A minibinder for a Limnohabitans copper-binding protein

The surface covered by this 75-residue helical binder is a patch of strands, loops and a little helix on a copper-binding protein from an unclassified Limnohabitans. All structures and binding outcomes here are computed, and none has been checked by experiment.

Target sequence, possibly one domain of the protein: MVKFLKPMLSVLVLCGGLSCGMTGMAQTAPQTPQTRSSAAAFTEAEVKKVDLSTGKVTLRHGEIKSLDMPPMTMVFTVKDKSLLQGVVAGDQVRFVVVSENGKLVITELVK

Starting binder: SSSMSEEEAERIRKIIKKIAEEIIEENKDDVKSGKIDKAVVIWKIAKEVVKRLGPKAIPFFDEVNDYASEKLDKI

At the outset, the binder's second helix lies across the target's Leu67 to Met74 stretch, with Trp43 also reaching target Ser99 and Leu104. The preceding binder loop meets target Gly102 and Lys103, and the third helix meets Pro70 and Thr73. Each variant mutates the template, meaning the best binder so far, and is compared with it.

1. Should we worry about leucine in place of Ile12, arginine in place of Lys47 and alanine in place of Asp66? Prediction: No, together they should enhance binding. Arg47, on the second helix, rests against target Asp68 as lysine did, a reasonable spot for a positive charge. Positions 12 and 66, on the first and third helices, make no lasting target contact before or after, so the contacts leave the gain unexplained. This variant becomes the template.

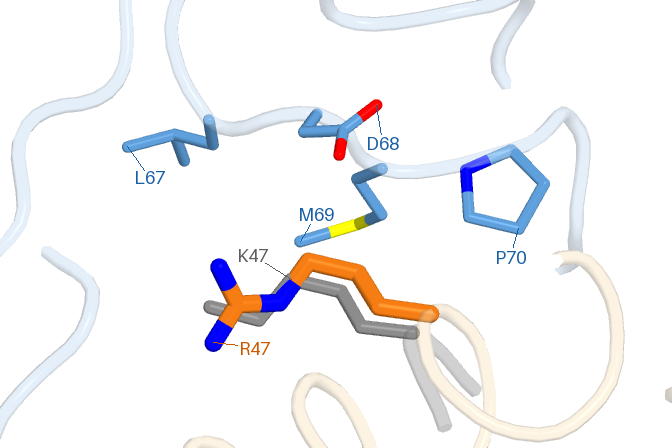
Arginine in place of Lys47 near target Leu67 to Pro70, with the old side chain gray, the new one orange and the target blue. Throughout, dashed lines are the polar contacts of just the one model drawn; some don't hold up in repeat predictions, and the text doesn't count them.

2. How would binding shift with lysine in place of Arg47? Prediction: It would probably hardly move. Either long, basic side chain lies against target Asp68. This reversal suggests that the earlier gain owes more to Leu12, Ala66 or both. The template keeps arginine.

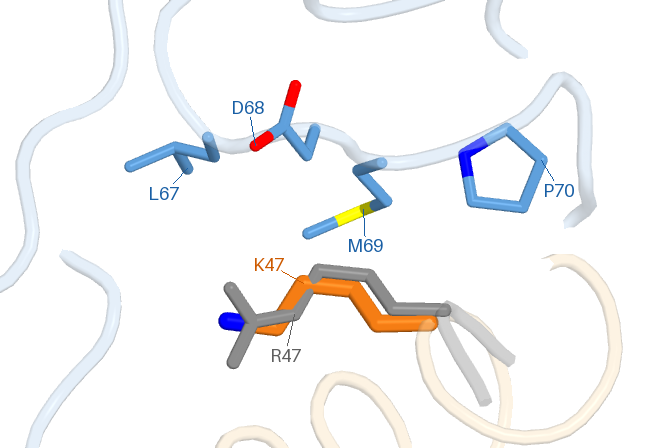
Lysine in place of Arg47 beside target Asp68 and its neighbours.

3. Does binding survive threonine in place of Val40 and alanine in place of Asn65? Prediction: Yes, and it improves. Val40, on the second helix, leans on target Gly102 and Lys103; threonine is similar in size, but can hydrogen-bond to the Gly102 backbone, and does. On the third helix, Ala65 gives up asparagine's bond to the target Thr73 backbone, and binder Asp62 gains one there. Binder Asp37 also bonds to the backbone of target Leu104, and binder Ala39 settles against that leucine. Neither mutation can be credited alone, and both enter the template.

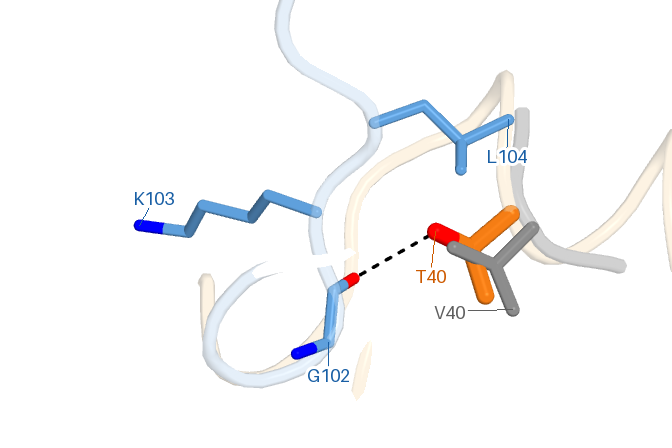
Threonine in place of Val40, with target Gly102, Lys103 and Leu104.

4. Does the binder attach better with glutamine in place of Ala39, tyrosine in place of Phe61 and asparagine in place of Asp62? Prediction: No, it attaches far less well. Gln39, on the second helix, trades target Leu104 for Met74 and Val75. On the third helix, Tyr61 keeps target Pro70 but loses Met72, while Asn62 touches Met72 and bonds to Thr73 only at its backbone. Binder Ala46 loses Met72 too. Disturbed nonpolar packing and the missing hydrogen bond may both contribute.

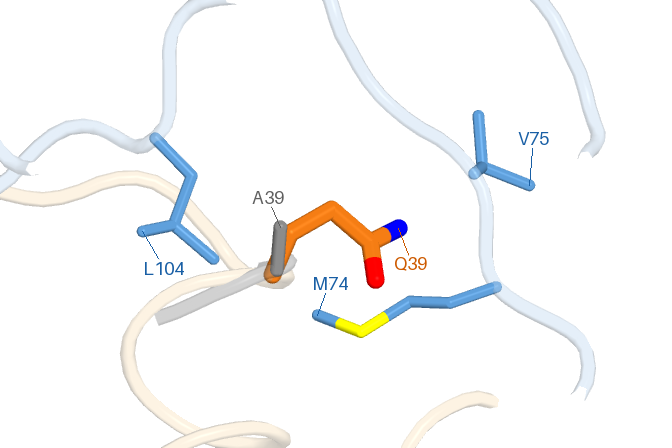
Glutamine in place of Ala39, with target Met74, Val75 and Leu104.

5. Would passing over lysine in place of Asp37 and glycine in place of Ala65 mean missing a better binder? Prediction: No, binding declines sharply, and the model finds no dependable placement for this variant. In the template, loop residue Asp37 bonds to the backbones of target Gly102 and Leu104 and lies against Lys103. A lysine there might be repelled by Lys103, while glycine might loosen the third helix, but neither idea is tested separately.

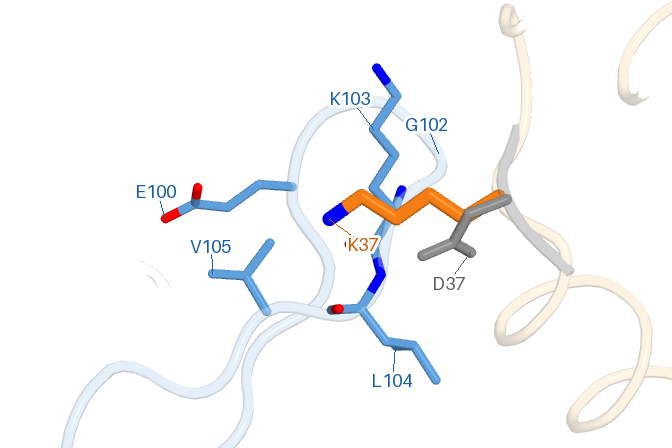
Lysine in place of Asp37, laid onto the template's pose near target Glu100 and Gly102 to Val105.

6. Is there cause for concern in glycine in place of Ala46, aspartate in place of Phe61 and valine in place of Ala65? Prediction: Yes, binding is expected to worsen greatly. Binder Ala46 and Phe61 both cover target Pro70 and Met72. Glycine only grazes Pro70, and aspartate holds no stable contact, which probably leaves this greasy patch poorly covered. Val65 is as peripheral as alanine, and binder Asp62 loses its bond to the target Thr73 backbone.

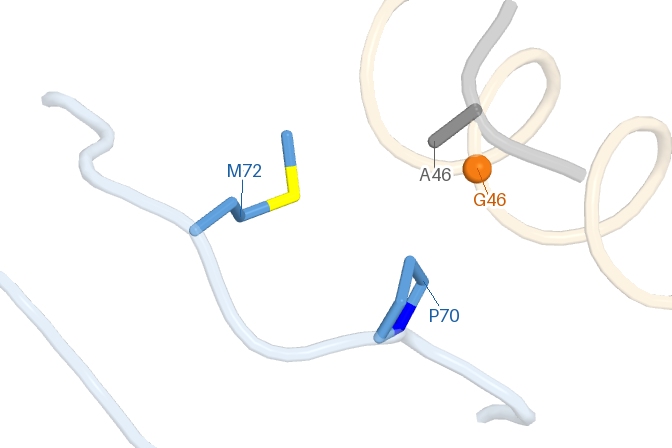
Glycine in place of Ala46, with target Pro70 and Met72.

7. What happens to binding with leucine in place of Ala39 and isoleucine in place of Val50? Prediction: It would likely weaken a great deal. Leu39 keeps target Leu104 and adds Met74 and Phe76, while Ile50, further along the second helix, stays on Pro70. Binder Trp43 loses target Ser99. The extra bulk may shift the helix, though the contacts offer no clear cause.

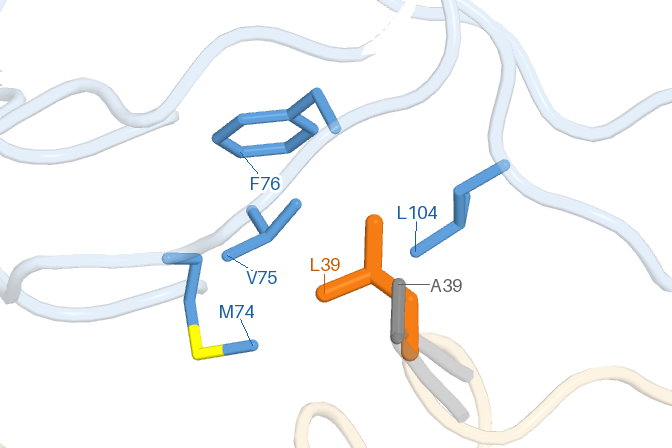
Leucine in place of Ala39, with target Met74 to Phe76 and Leu104.

8. Does binding stay intact with asparagine in place of Asp37, glutamate in place of Ala39 and tyrosine in place of Ile58? Prediction: Yes, it is about unchanged. Glu39 touches the same target residues as leucine did, and adds a salt bridge to Lys56 and hydrogen bonds to Thr77. Binder Thr40 gains a bond to the target Leu104 backbone. However, Asn37 loses the backbone pairing with target Gly102, Tyr58 on the third helix loses a faint touch on Pro71, and binder Trp43 again leaves Ser99. Gains and losses may cancel, and the template stands.

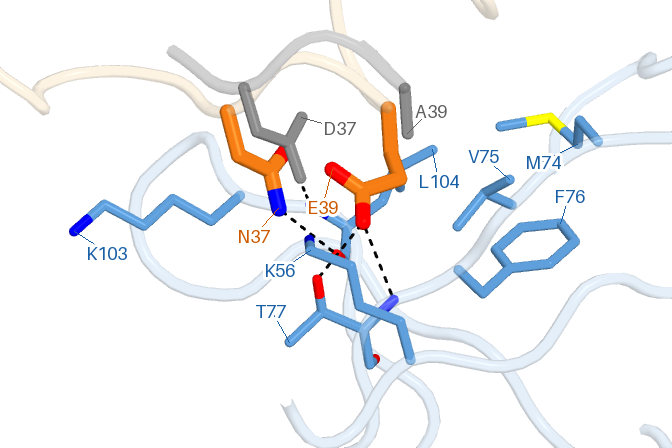
Glutamate in place of Ala39 and asparagine in place of Asp37, with target Lys56, Met74 to Thr77, Lys103 and Leu104.

9. Is attachment any better with threonine in place of Lys35, glutamine in place of Ile36 and tyrosine in place of Arg47? Prediction: No, it is poorer. In the binder loop, Thr35 brushes target Asn101 and Gly102 but no longer Lys103, and Gln36 lies on Gly102 as isoleucine did. Tyr47 sits against target Asp68, which arginine only skims in this template. Losing two positive charges may matter, but such modest contact changes do not settle it.

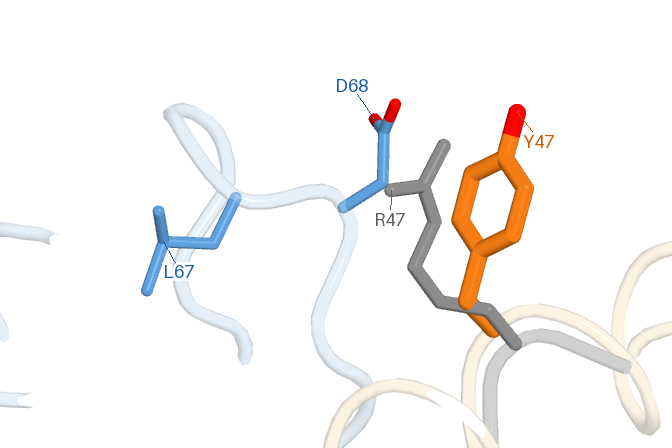
Tyrosine in place of Arg47, with target Leu67 and Asp68.

10. Would skipping valine in place of Ile36 and tryptophan in place of Ile42 cost us a better binder? Prediction: No, binding falls steeply. The shorter Val36 scarcely reaches target Gly102. Trp42, on the second helix, extends from target Met74 to Met72, and binder Asp62 loses its hydrogen bonds to Thr73, which lies between them. The large ring may crowd this strand.

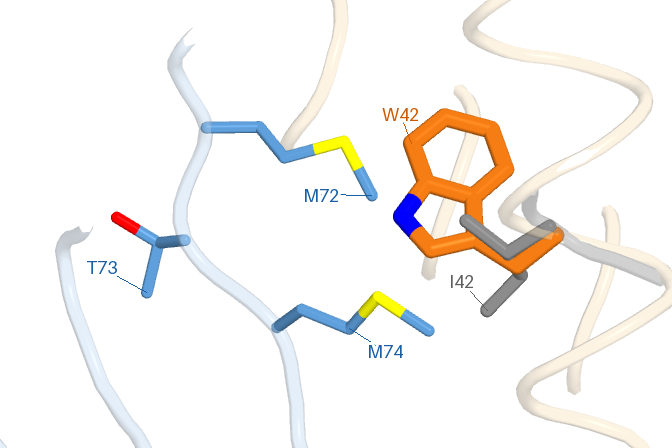
Tryptophan in place of Ile42, with target Met72, Thr73 and Met74.

11. Might isoleucine in place of Lys35, valine in place of Ala39 and valine in place of Ala65 harm binding? Prediction: Yes, it should suffer badly. Ile35 remains marginal, and Val39 adds target Met74 to Leu104. Val65 still only skims target Met72 and Thr73, yet binder Asp62 loses its bonds to Thr73. Both variants carrying Val65 disturb Asp62, hinting that a branched neighbour is awkward there.

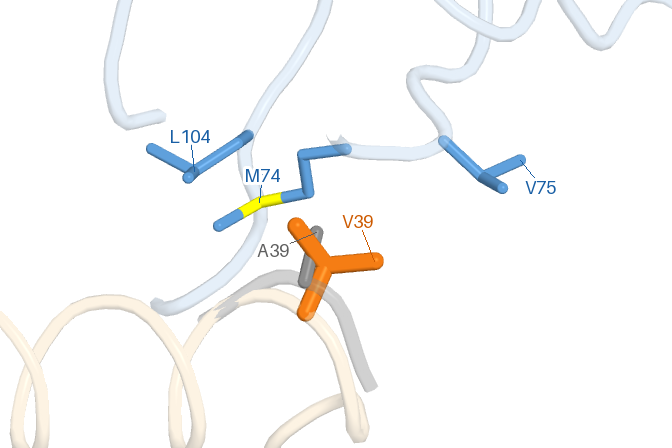
Valine in place of Ala39, with target Met74, Val75 and Leu104.

12. How would binding respond to arginine in place of Phe61? Prediction: It would probably weaken severely. Arginine keeps target Met72, but leaves Pro70 for Pro71, hydrogen-bonding to its backbone. That bond apparently cannot repay uncovering Pro70 and bringing a charge to a nonpolar patch.

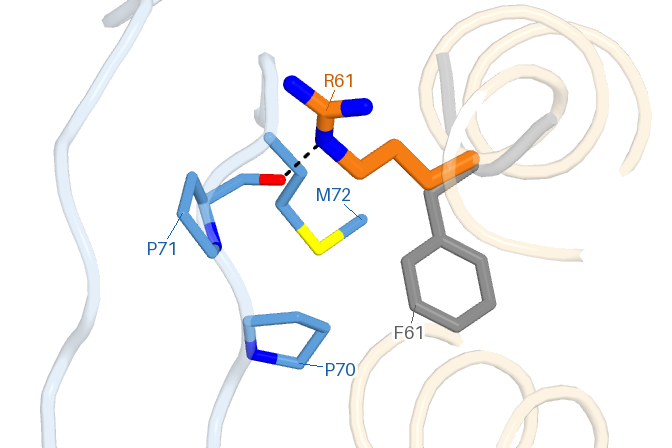
Arginine in place of Phe61, with target Pro70, Pro71 and Met72.

13. Does binding withstand tryptophan in place of Phe61? Prediction: No, it weakens greatly. Tryptophan stays on target Pro70, but both it and binder Ala46 lose Met72, as happened in the tyrosine variant. The larger ring may prop the surfaces apart.

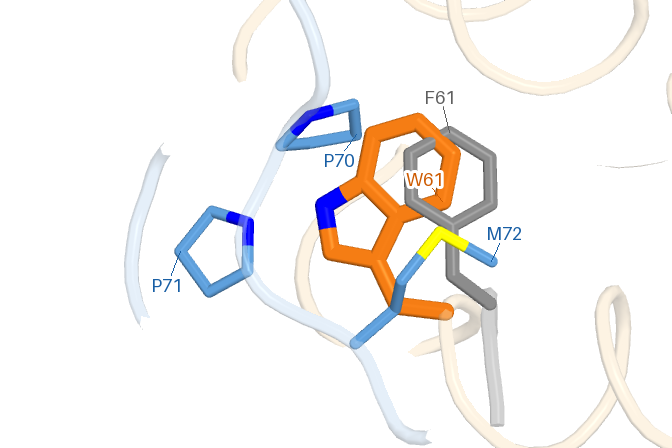
Tryptophan in place of Phe61, with target Pro70, Pro71 and Met72.

14. Does the binder hold on better with leucine in place of Phe61? Prediction: Yes, it attaches better. Leucine retains both target Pro70 and Met72, and neighbouring binder Asp62 now also presses against Thr73. A smaller nonpolar side chain seems to let the third helix sit more snugly. Leu61 joins the template.

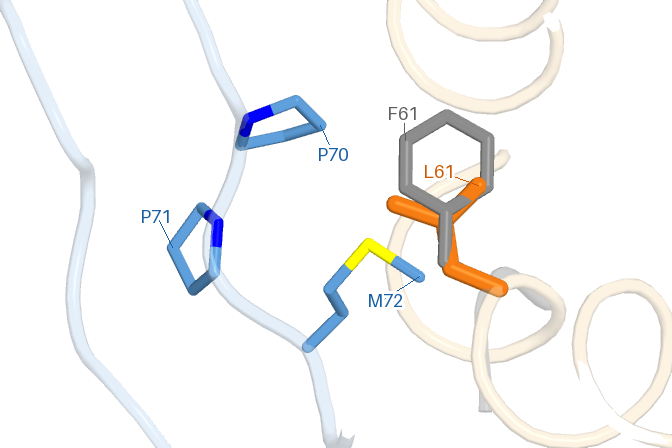
Leucine in place of Phe61, with target Pro70, Pro71 and Met72.

15. Would leaving out isoleucine in place of Leu61 and leucine in place of Ala65 mean overlooking a better binder? Prediction: No, binding drops a long way. Ile61, branched nearer the backbone, keeps target Pro70 but loses Met72, which binder Leu65 and Asp62 now contact. Shape at 61 may matter as much as size, although the bulk at 65 could be responsible.

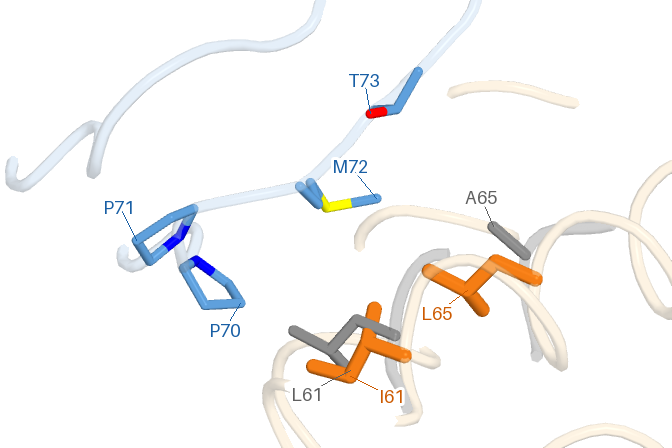
Isoleucine in place of Leu61 and leucine in place of Ala65, with target Pro70 to Thr73.

16. Should asparagine in place of Thr40 worry us? Prediction: No, it seems to leave binding alone. Asparagine preserves the hydrogen bond to the target Gly102 backbone and also rests against that residue, so either small polar side chain appears to serve. The template keeps threonine.

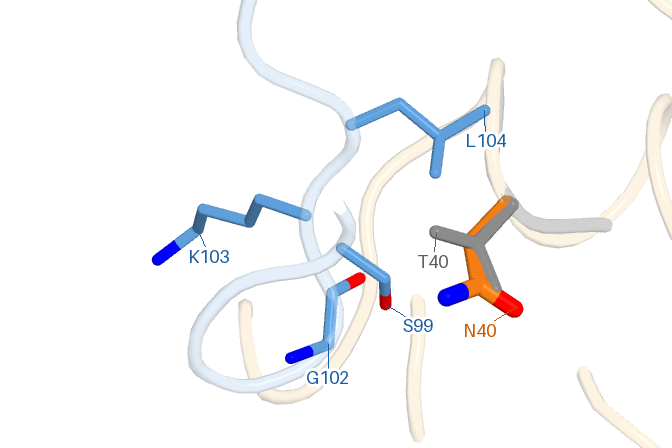
Asparagine in place of Thr40, with target Ser99 and Gly102 to Leu104.

The best design overall is variant 14, carrying Leu12, Thr40, Arg47, Leu61, Ala65 and Ala66. Its interface is confidently modelled, and it is predicted to bind far better than the starting binder.

Final binder: SSSMSEEEAERLRKIIKKIAEEIIEENKDDVKSGKIDKATVIWKIAREVVKRLGPKAIPFLDEVAAYASEKLDKI

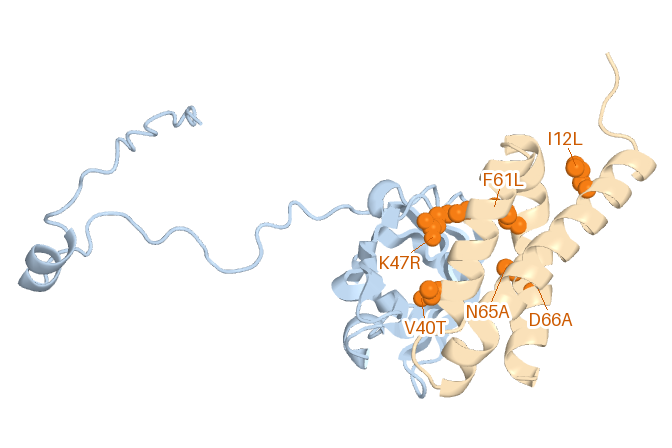
The final complex, with the target pale blue, the binder pale orange and side chains that differ from the start as orange spheres.

For this target, the predictions favor close-fitting nonpolar cover over Pro70 and Met72. Binder Leu61 and Ala46 touch both, with Val50 also on Pro70. Binder Ile42 covers target Met74, and Trp43, never mutated, spans target Leu67, Met69, Ser99 and Leu104 while bonding to the Leu67 backbone.

Around this core they favor hydrogen bonds: binder Asp62 to target Thr73, Asp37 to the Gly102 and Leu104 backbones, and threonine or asparagine at 40 to the Gly102 backbone. Binder Ile36 rests on Gly102, and either lysine or arginine suits position 47 beside target Asp68. Alanine is the best-supported choice at binder positions 39 and 65, though glutamate at 39 is tolerated in one combination.

They argue most directly against arginine or tryptophan at 61. With less certainty, because the mutations come in groups, they disfavor lysine at 37, glycine at 46 or 65, and extra nonpolar bulk at 39, 42, 50 or 65, even where it adds contacts.